Biochemist: The target is cytochrome c from Pseudomonadota: MKVKALALMAALFAGQALAEDHRQLATLPPAAKEALREEMLGNLLAINEILTLMAAGKVKEAGQLAETTLGQSAQGKHRDKPFDARPGPHMPPAMHGIGNDGHVAASEFARAAIRGDREQALALLPKLTSACVACHYSYRTR

The starting minibinder is: SKLSDLDLDDLVQMYMHFMKKFYGDDGDADYDELKSYIKSVMKDPDALEDFEERMRYYYDNYFYQ

Here is the predicted structure of the unmutated complex.
């Protein structure tokens, strides 16, 4: 009885170690973490607005929004901040690379949408959102 | 570690090159700002370990071509 309880207690401690967050910690300066958090909220808003515009048949407007908020045109938007407030330079390089892939995919979506090609734009959206998933499944900031 | 043995100003110059190469406008920071950042990293063993890993990546990918 007590030997089984002791083994269960040891298994619970081992389970706690096995239940550790498997995502890689991205060690960011505090100001860069705040900028990233704000950017992630803005990105979620942008995705919602893009989907709303697409559903309303406003395909070209969705493309224009995607390019300015998520596309390659959105890169470098932190350049006027102090260095320690810029998320990108402090990320693990692979994490930053996923972010770059997301910007490229957003521009690919935007180009198709700006042409008015609704079907191609919709076909490109999973590539964009897959970058979001890849980063959020692999990395944490806390 | 090998990076902590480098002259600080040489390390700052190297880091400036890497920041511009890999991050463009986001990496474009003045010398004194980067020097201050590197000094703070050198005083924190966990931050230094992370910094050295990133520097190894930049070195392997900057001159790989």
């Amino acid at each position: 009885m007590k030997v089984k309880a002791l083994a269960l207690m040891a298994a619970l401690f081992a389970g706690q170690a096995l239940a550790e967050d498997h995502r890689q910690l991205a060690t960011l300066p505090p100001a860069a973490k705040e900028a990233l958090r704000e950017e992630m909220l803005g990105n979620l808003l942008a995705i919602n607005e893009i989907l709303t515009l697409m559903a309303a048949g406003k395909v070209k407007e969705a493309g224009q929004l995607a390019e300015t908020t998520l596309g390659q045109s959105a890169q470098g938007k932190h350049r006027d901040k102090p260095f320690d407030a810029r998320p990108g330079p402090h990320m693990p390089p692979a994490m930053h690379g996923i972010g770059n892939d997301g910007h490229v995919a957003a521009s690919e979506f935007a180009r198709a949408a700006i042409r008015g090609d609704r079907e191609q734009a919709l076909a490109l959206l999973p590539k964009l959102t897959s970058a979001c998933v890849a980063c959020h499944y692999s990395y944490r900031t806390r | 570690s090998k990076l902590s043995d480098l002259d600080l100003d040489d390390l700052v110059q190297m880091y400036m090159h890497f920041m511009k190469k890999f991050y463009g406008d986001d990496g474009d920071a003045d010398y004194d700002e980067l020097k201050s950042y590197i000094k703070s990293v050198m005083k924190d063993p966990d931050a230094l370990e992370d910094f050295e890993e990133r520097m190894r990546y930049y070195y392997d990918n900057y001159f790989y071509q």

Structural biologist: Every structure and outcome here comes from computer prediction, not from measurement.

Biochemist: What does Asp26→Tyr do to the binder?

Structural biologist: It is expected to reduce affinity. Asp26, in a loop, lies against target Gly76 and hydrogen-bonds to the backbone of target Arg79, while its own backbone bonds to target Arg86. A bulky ring may not suit this polar spot, though the variant cannot be placed reliably.

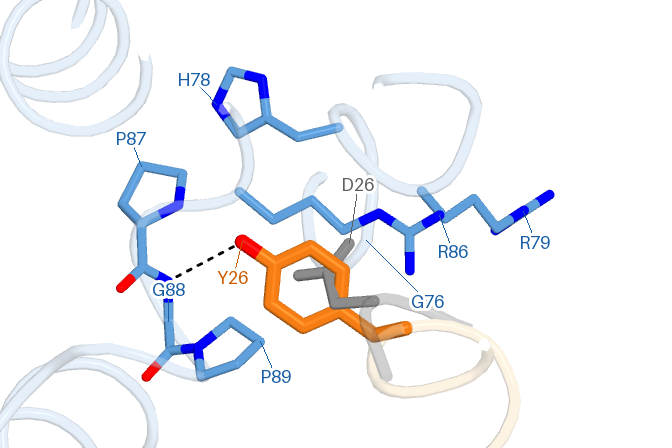
Asp26→Tyr near target Gly76, Arg79 and Arg86, with the old side chain gray, the new one orange and target residues blue. The close-ups each come from a single predicted structure, whose polar contacts are dashed; the discussion ignores those that don't recur across predictions.

Biochemist: And Tyr23→Asn + Glu33→Val?

Structural biologist: The calculation disfavors the pair. Tyr23, in helix 1, rests on target Gly88, Pro89 and His96. Glu33, in helix 2, meets target Pro82 and Phe83 and hydrogen-bonds to the latter's backbone. Asparagine offers less surface and valine cannot make that bond, but the pose is uncertain and either could be responsible.

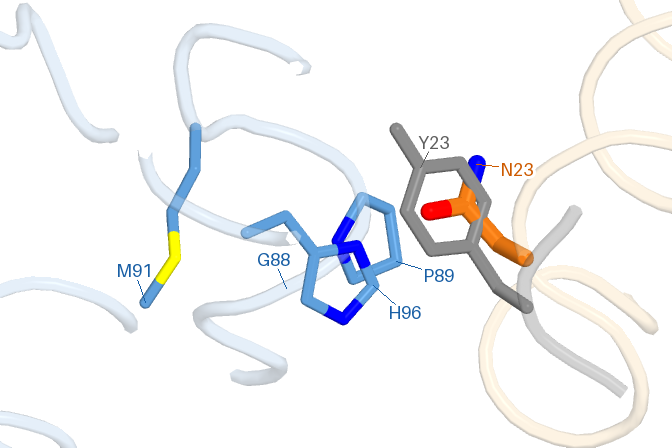
Tyr23→Asn beside target Gly88, Pro89 and His96.

Biochemist: What about Tyr23→Phe + Glu33→Asp + Leu34→Met + Tyr37→Lys?

Structural biologist: This variant is predicted to bind far more weakly, with no dependable pose. Leu34 and Tyr37 join Glu33 around target Phe83, and Tyr37 also hydrogen-bonds to target His90. Replacing a ring with flexible lysine and shortening the acid plausibly disrupt this cluster.

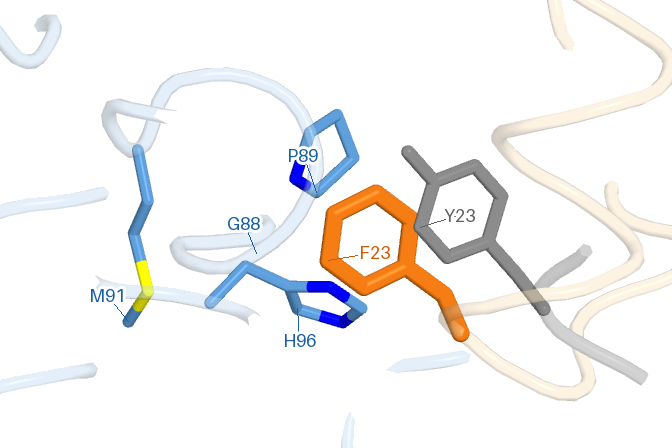
Tyr23→Phe beside target Gly88, Pro89 and His96.

Biochemist: How does Tyr58→Ile fare?

Structural biologist: It is expected to hurt. Tyr58, in helix 3, only grazes target Pro89, and the variant's placement is unreliable, so the contacts leave this unexplained.

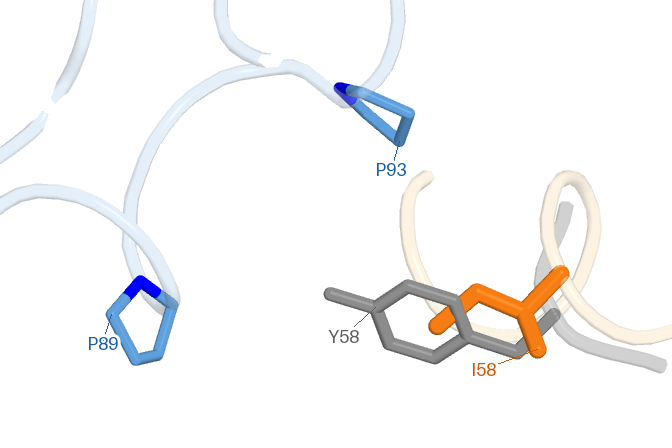
Tyr58→Ile overlaid on the earlier pose, near target Pro89 and Pro93.

Biochemist: And Glu33→Arg?

Structural biologist: It is predicted to be strongly deleterious. Glutamate can accept a hydrogen bond from the backbone of target Phe83, whereas arginine's side chain is a donor of opposite charge. That mismatch is my inference, as no convincing complex emerges.

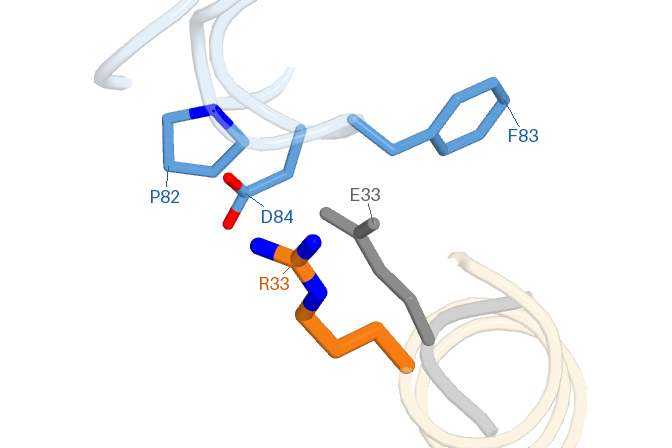
Glu33→Arg overlaid on the earlier pose, near target Pro82, Phe83 and Asp84.

Biochemist: What happens with Met19→Asn + Tyr37→Met?

Structural biologist: Affinity is expected to drop sharply, and the pose is uncertain. Both original residues lean on target Phe83. Polar asparagine is a poor partner for that ring, and methionine lacks tyrosine's hydroxyl for bonding to target His90. Either could matter.

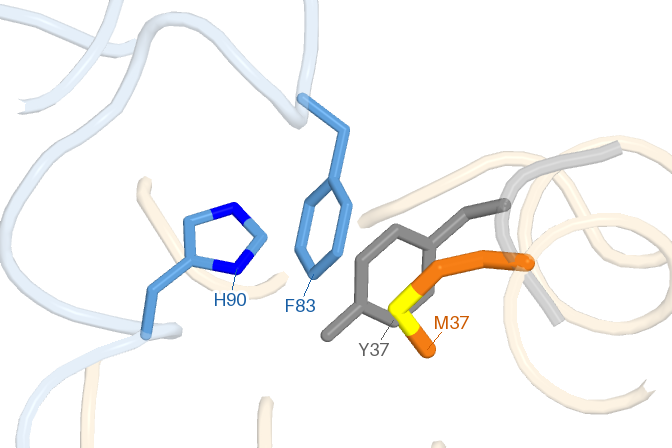
Tyr37→Met beside target Phe83 and His90.

Biochemist: What about Asp26→Glu?

Structural biologist: It is expected to enhance affinity, and becomes the best design so far. Glu26 hydrogen-bonds to the backbone of target Gly76, Lys77 and His78 instead of Arg79, while still lying against Arg79 and keeping its backbone bond to target Arg86. The extra methylene probably lets the carboxylate reach better partners.

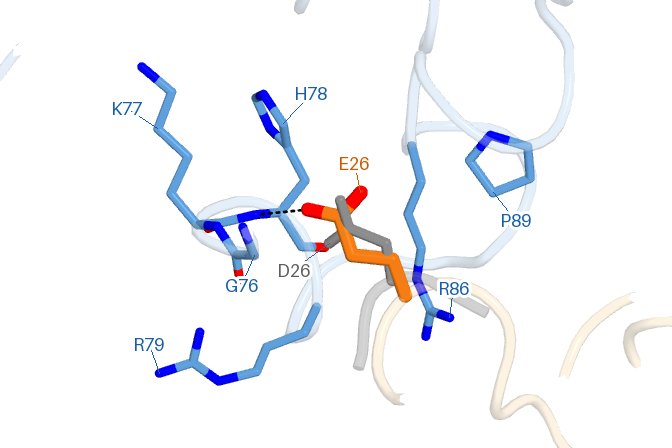
Asp26→Glu with target Gly76, Lys77, His78, Arg79 and Arg86.

Biochemist: On that background, Met19→Phe + Glu26→Asp + Gly27→Glu + Ala47→Thr?

Structural biologist: The calculation disfavors them and cannot settle on a pose. Returning to aspartate presumably gives up the longer reach. But Gly27, which skims target Phe83 and Arg86, also gains bulk, as do Met19 by target Phe83 and Ala47 by target Thr27, so the cause is unresolved.

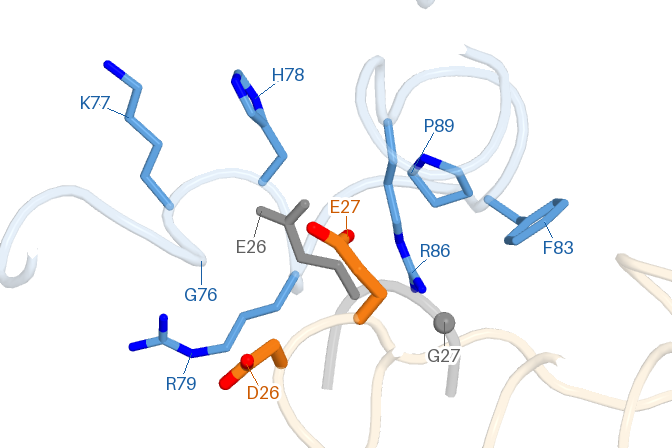
Glu26→Asp + Gly27→Glu overlaid on the earlier pose, near target Gly76, His78, Phe83 and Arg86.

Biochemist: And Asp7→Glu + Asp25→Phe?

Structural biologist: Much weaker binding is predicted. Asp7 has no persistent target contact, while Asp25, in the loop, lies against target Arg79. A large hydrophobic ring may sit poorly there, but the pair is inseparable and the placement doubtful.

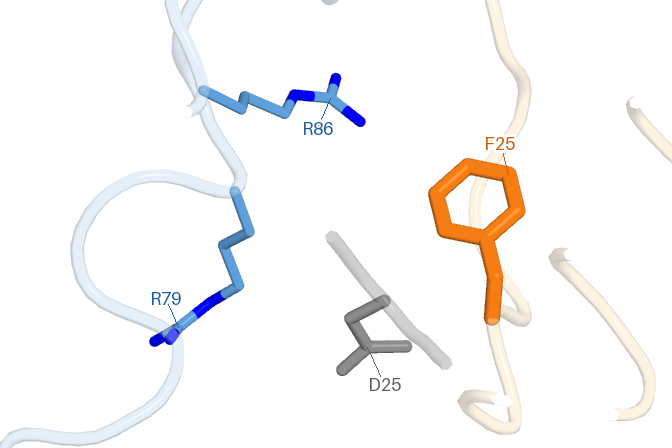
Asp25→Phe overlaid on the earlier pose, near target Arg79 and Arg86.

Biochemist: What comes of Leu34→Ile + Asp50→Ala?

Structural biologist: The pair is predicted to be strongly beneficial, making this the best design so far. Ile34 keeps leucine's contact with target Phe83. In helix 3, Asp50 presses on target Thr27, whereas Ala50 only brushes it, and binder Arg54 gains a hydrogen bond to the backbone of target His90. Removing a charge may let that helix settle, though isoleucine could also contribute.

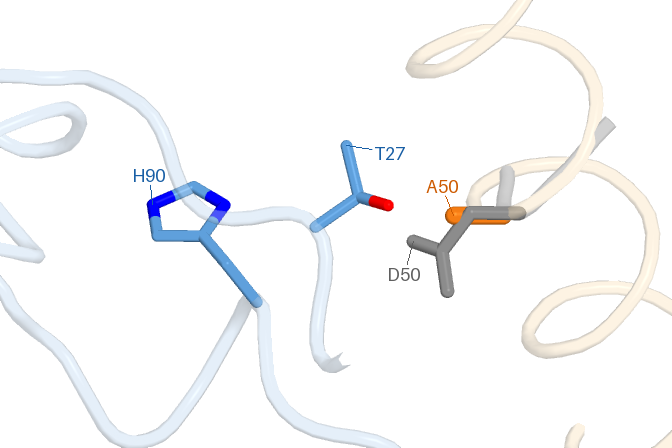
Asp50→Ala near target Thr27 and His90.

Biochemist: How about Phe18→Tyr + Ala47→Leu?

Structural biologist: Together they are expected to hurt. Leu47 reaches target Pro29, and Tyr18 grazes target Pro93 where phenylalanine had no steady contact. Helix 1 gains contacts, but binder Asp25 loses target Arg79, and Glu26 loses target Gly76 and its bond to Lys77. The loop's losses may outweigh the gains.

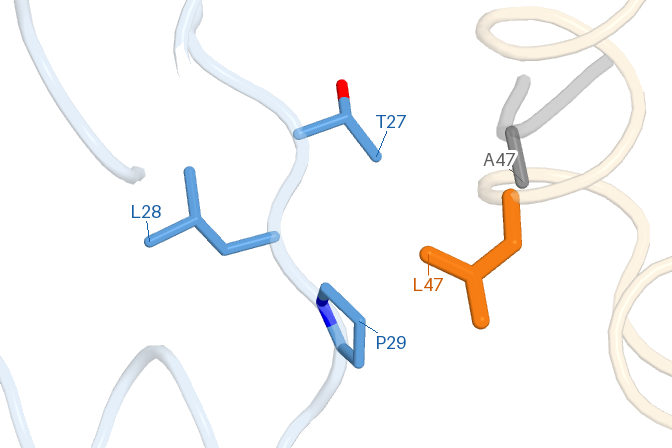
Ala47→Leu near target Thr27, Leu28 and Pro29.

Biochemist: And Leu6→Met + His17→Glu + Ala47→Leu + Arg54→Asn?

Structural biologist: This variant is predicted to bind more tightly and is now the best design so far. Positions 6 and 17 make no lasting target contact. Leu47 covers target Leu28 and Pro29, a hydrophobic match. Arg54 bonds to the backbone of target Pro89 and His90; the shorter Asn54 bonds to that of His90 and Met91 and meets Pro93. Binder Tyr37 adds target Pro29 and Asp84, though Glu26 loosens around target Lys77 and His78. Leu47 also appears in the previous variant, so no single mutation earns the credit.

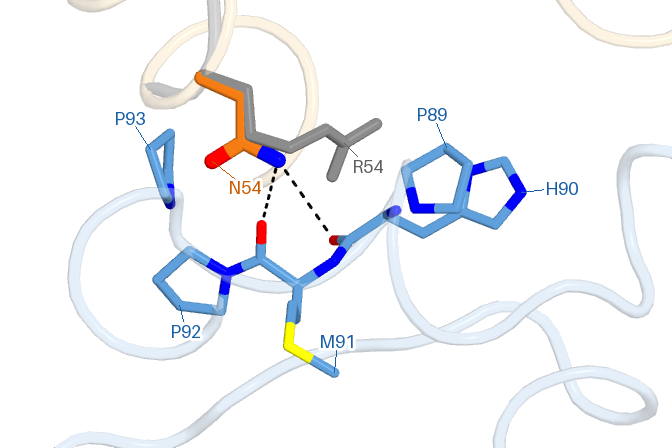
Arg54→Asn, with the old binder overlaid on the new pose, near target Pro89, His90, Met91 and Pro93.

Biochemist: From there, Leu47→Arg?

Structural biologist: It is expected to reduce affinity. Arginine only skims target Thr27 and Pro29, and binder Tyr37 loses target Pro29 and Asp84. This suggests that the patch prefers leucine's hydrophobic surface to a long, charged chain.

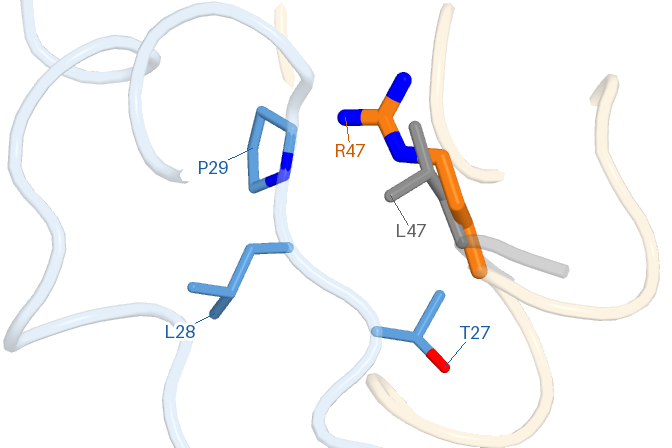
Leu47→Arg near target Thr27, Leu28 and Pro29.

Biochemist: What about Tyr15→Gln + Ala29→Ile + Tyr37→Phe + Ala50→Pro?

Structural biologist: The calculation strongly disfavors this set, and gives no trustworthy pose. Tyr15 and Ala29 both touch target Phe83; one loses its ring and the other grows. Phe37 lacks the hydroxyl that could bond to target His90, and proline may distort helix 3. Any could contribute.

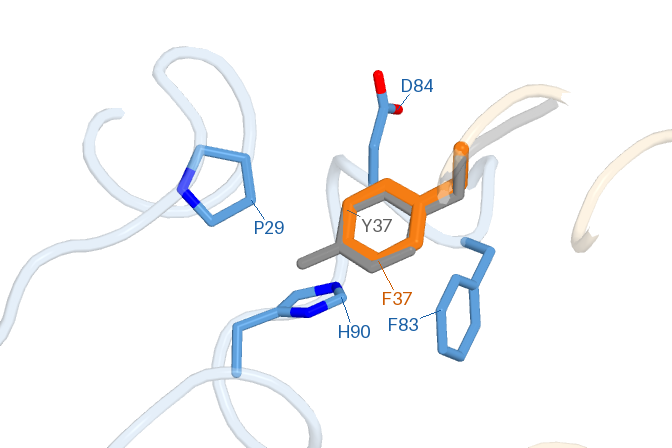
Tyr37→Phe overlaid on the earlier pose, near target Pro29, Phe83, Asp84 and His90.

Biochemist: And Glu26→Ala + Tyr57→His?

Structural biologist: They are expected to hurt badly. Ala26 loses glutamate's hold on target Gly76, His78 and Arg79, while His57 lacks tyrosine's steady contact with target Pro93. Binder Phe18 and Tyr23 pick up Pro93, but Asn54 and Tyr58 lose bonds to the backbone of target Met91 and Pro89, respectively. The binder seems to shift with both supports weakened.

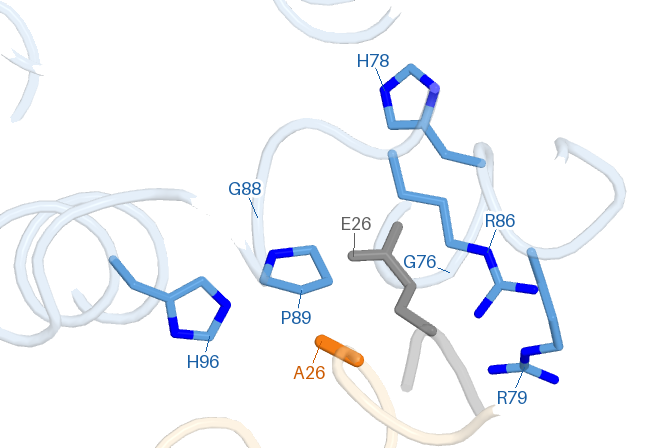
Glu26→Ala near target Gly76, His78, Arg79 and Arg86.

Biochemist: What does Asp25→Pro + Asp28→Ser do?

Structural biologist: It is predicted to be neutral, so the best design so far stays. Pro25 still lies against target Arg79, and Ser28 keeps the bond to target Arg86, which uses the binder's backbone. Neither charge seems essential here.

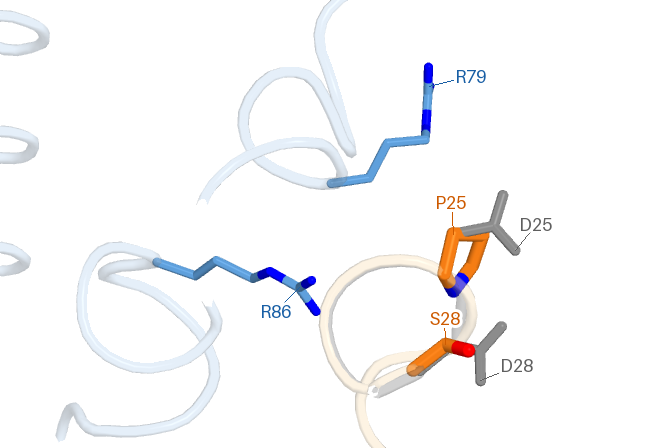
Asp25→Pro + Asp28→Ser near target Arg79 and Arg86.

Biochemist: Which design comes out best overall?

Structural biologist: The one carrying Leu6→Met + His17→Glu + Asp26→Glu + Leu34→Ile + Ala47→Leu + Asp50→Ala + Arg54→Asn. It has a confidently modelled interface and is predicted to bind far more tightly than the start: SKLSDMDLDDLVQMYMEFMKKFYGDEGDADYDEIKSYIKSVMKDPDLLEAFEENMRYYYDNYFYQ

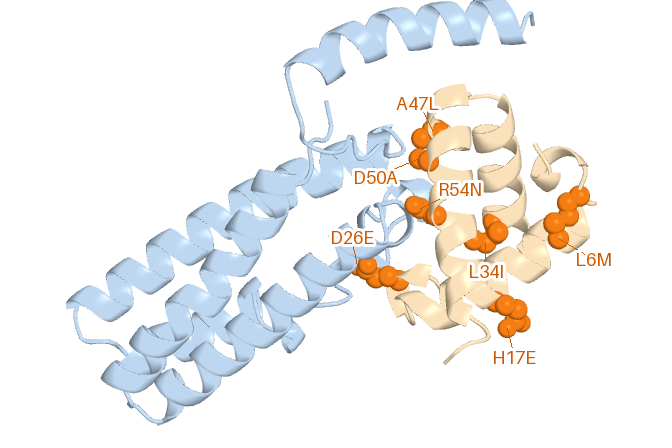
The final complex, with the target pale blue, the binder pale orange and side chains that differ from the start as orange spheres.

Biochemist: So what does this target want from a binder?

Structural biologist: The predictions favor a largely hydrophobic cradle for target Phe83, made of binder Tyr15, Met19, Ala29, Ile34 and Tyr37, with Tyr37 also bonding to target His90. They favor glutamates that reach the target's backbone, at binder position 26 for His78 and 33 for Phe83. The preferred design also sets tyrosines at 23, 57 and 58 along the target's Gly88 to His96 stretch, leucine at 47 against target Leu28 and Pro29, a small alanine at 50 and a hydrogen-bonding asparagine at 54.

The clearest things to avoid are arginine at 33 or 47, tyrosine at 26 and isoleucine at 58. Combinations that replace Tyr37 or put phenylalanine at 25 are also disfavored, although those preferences, like many here, rest on mutations made together.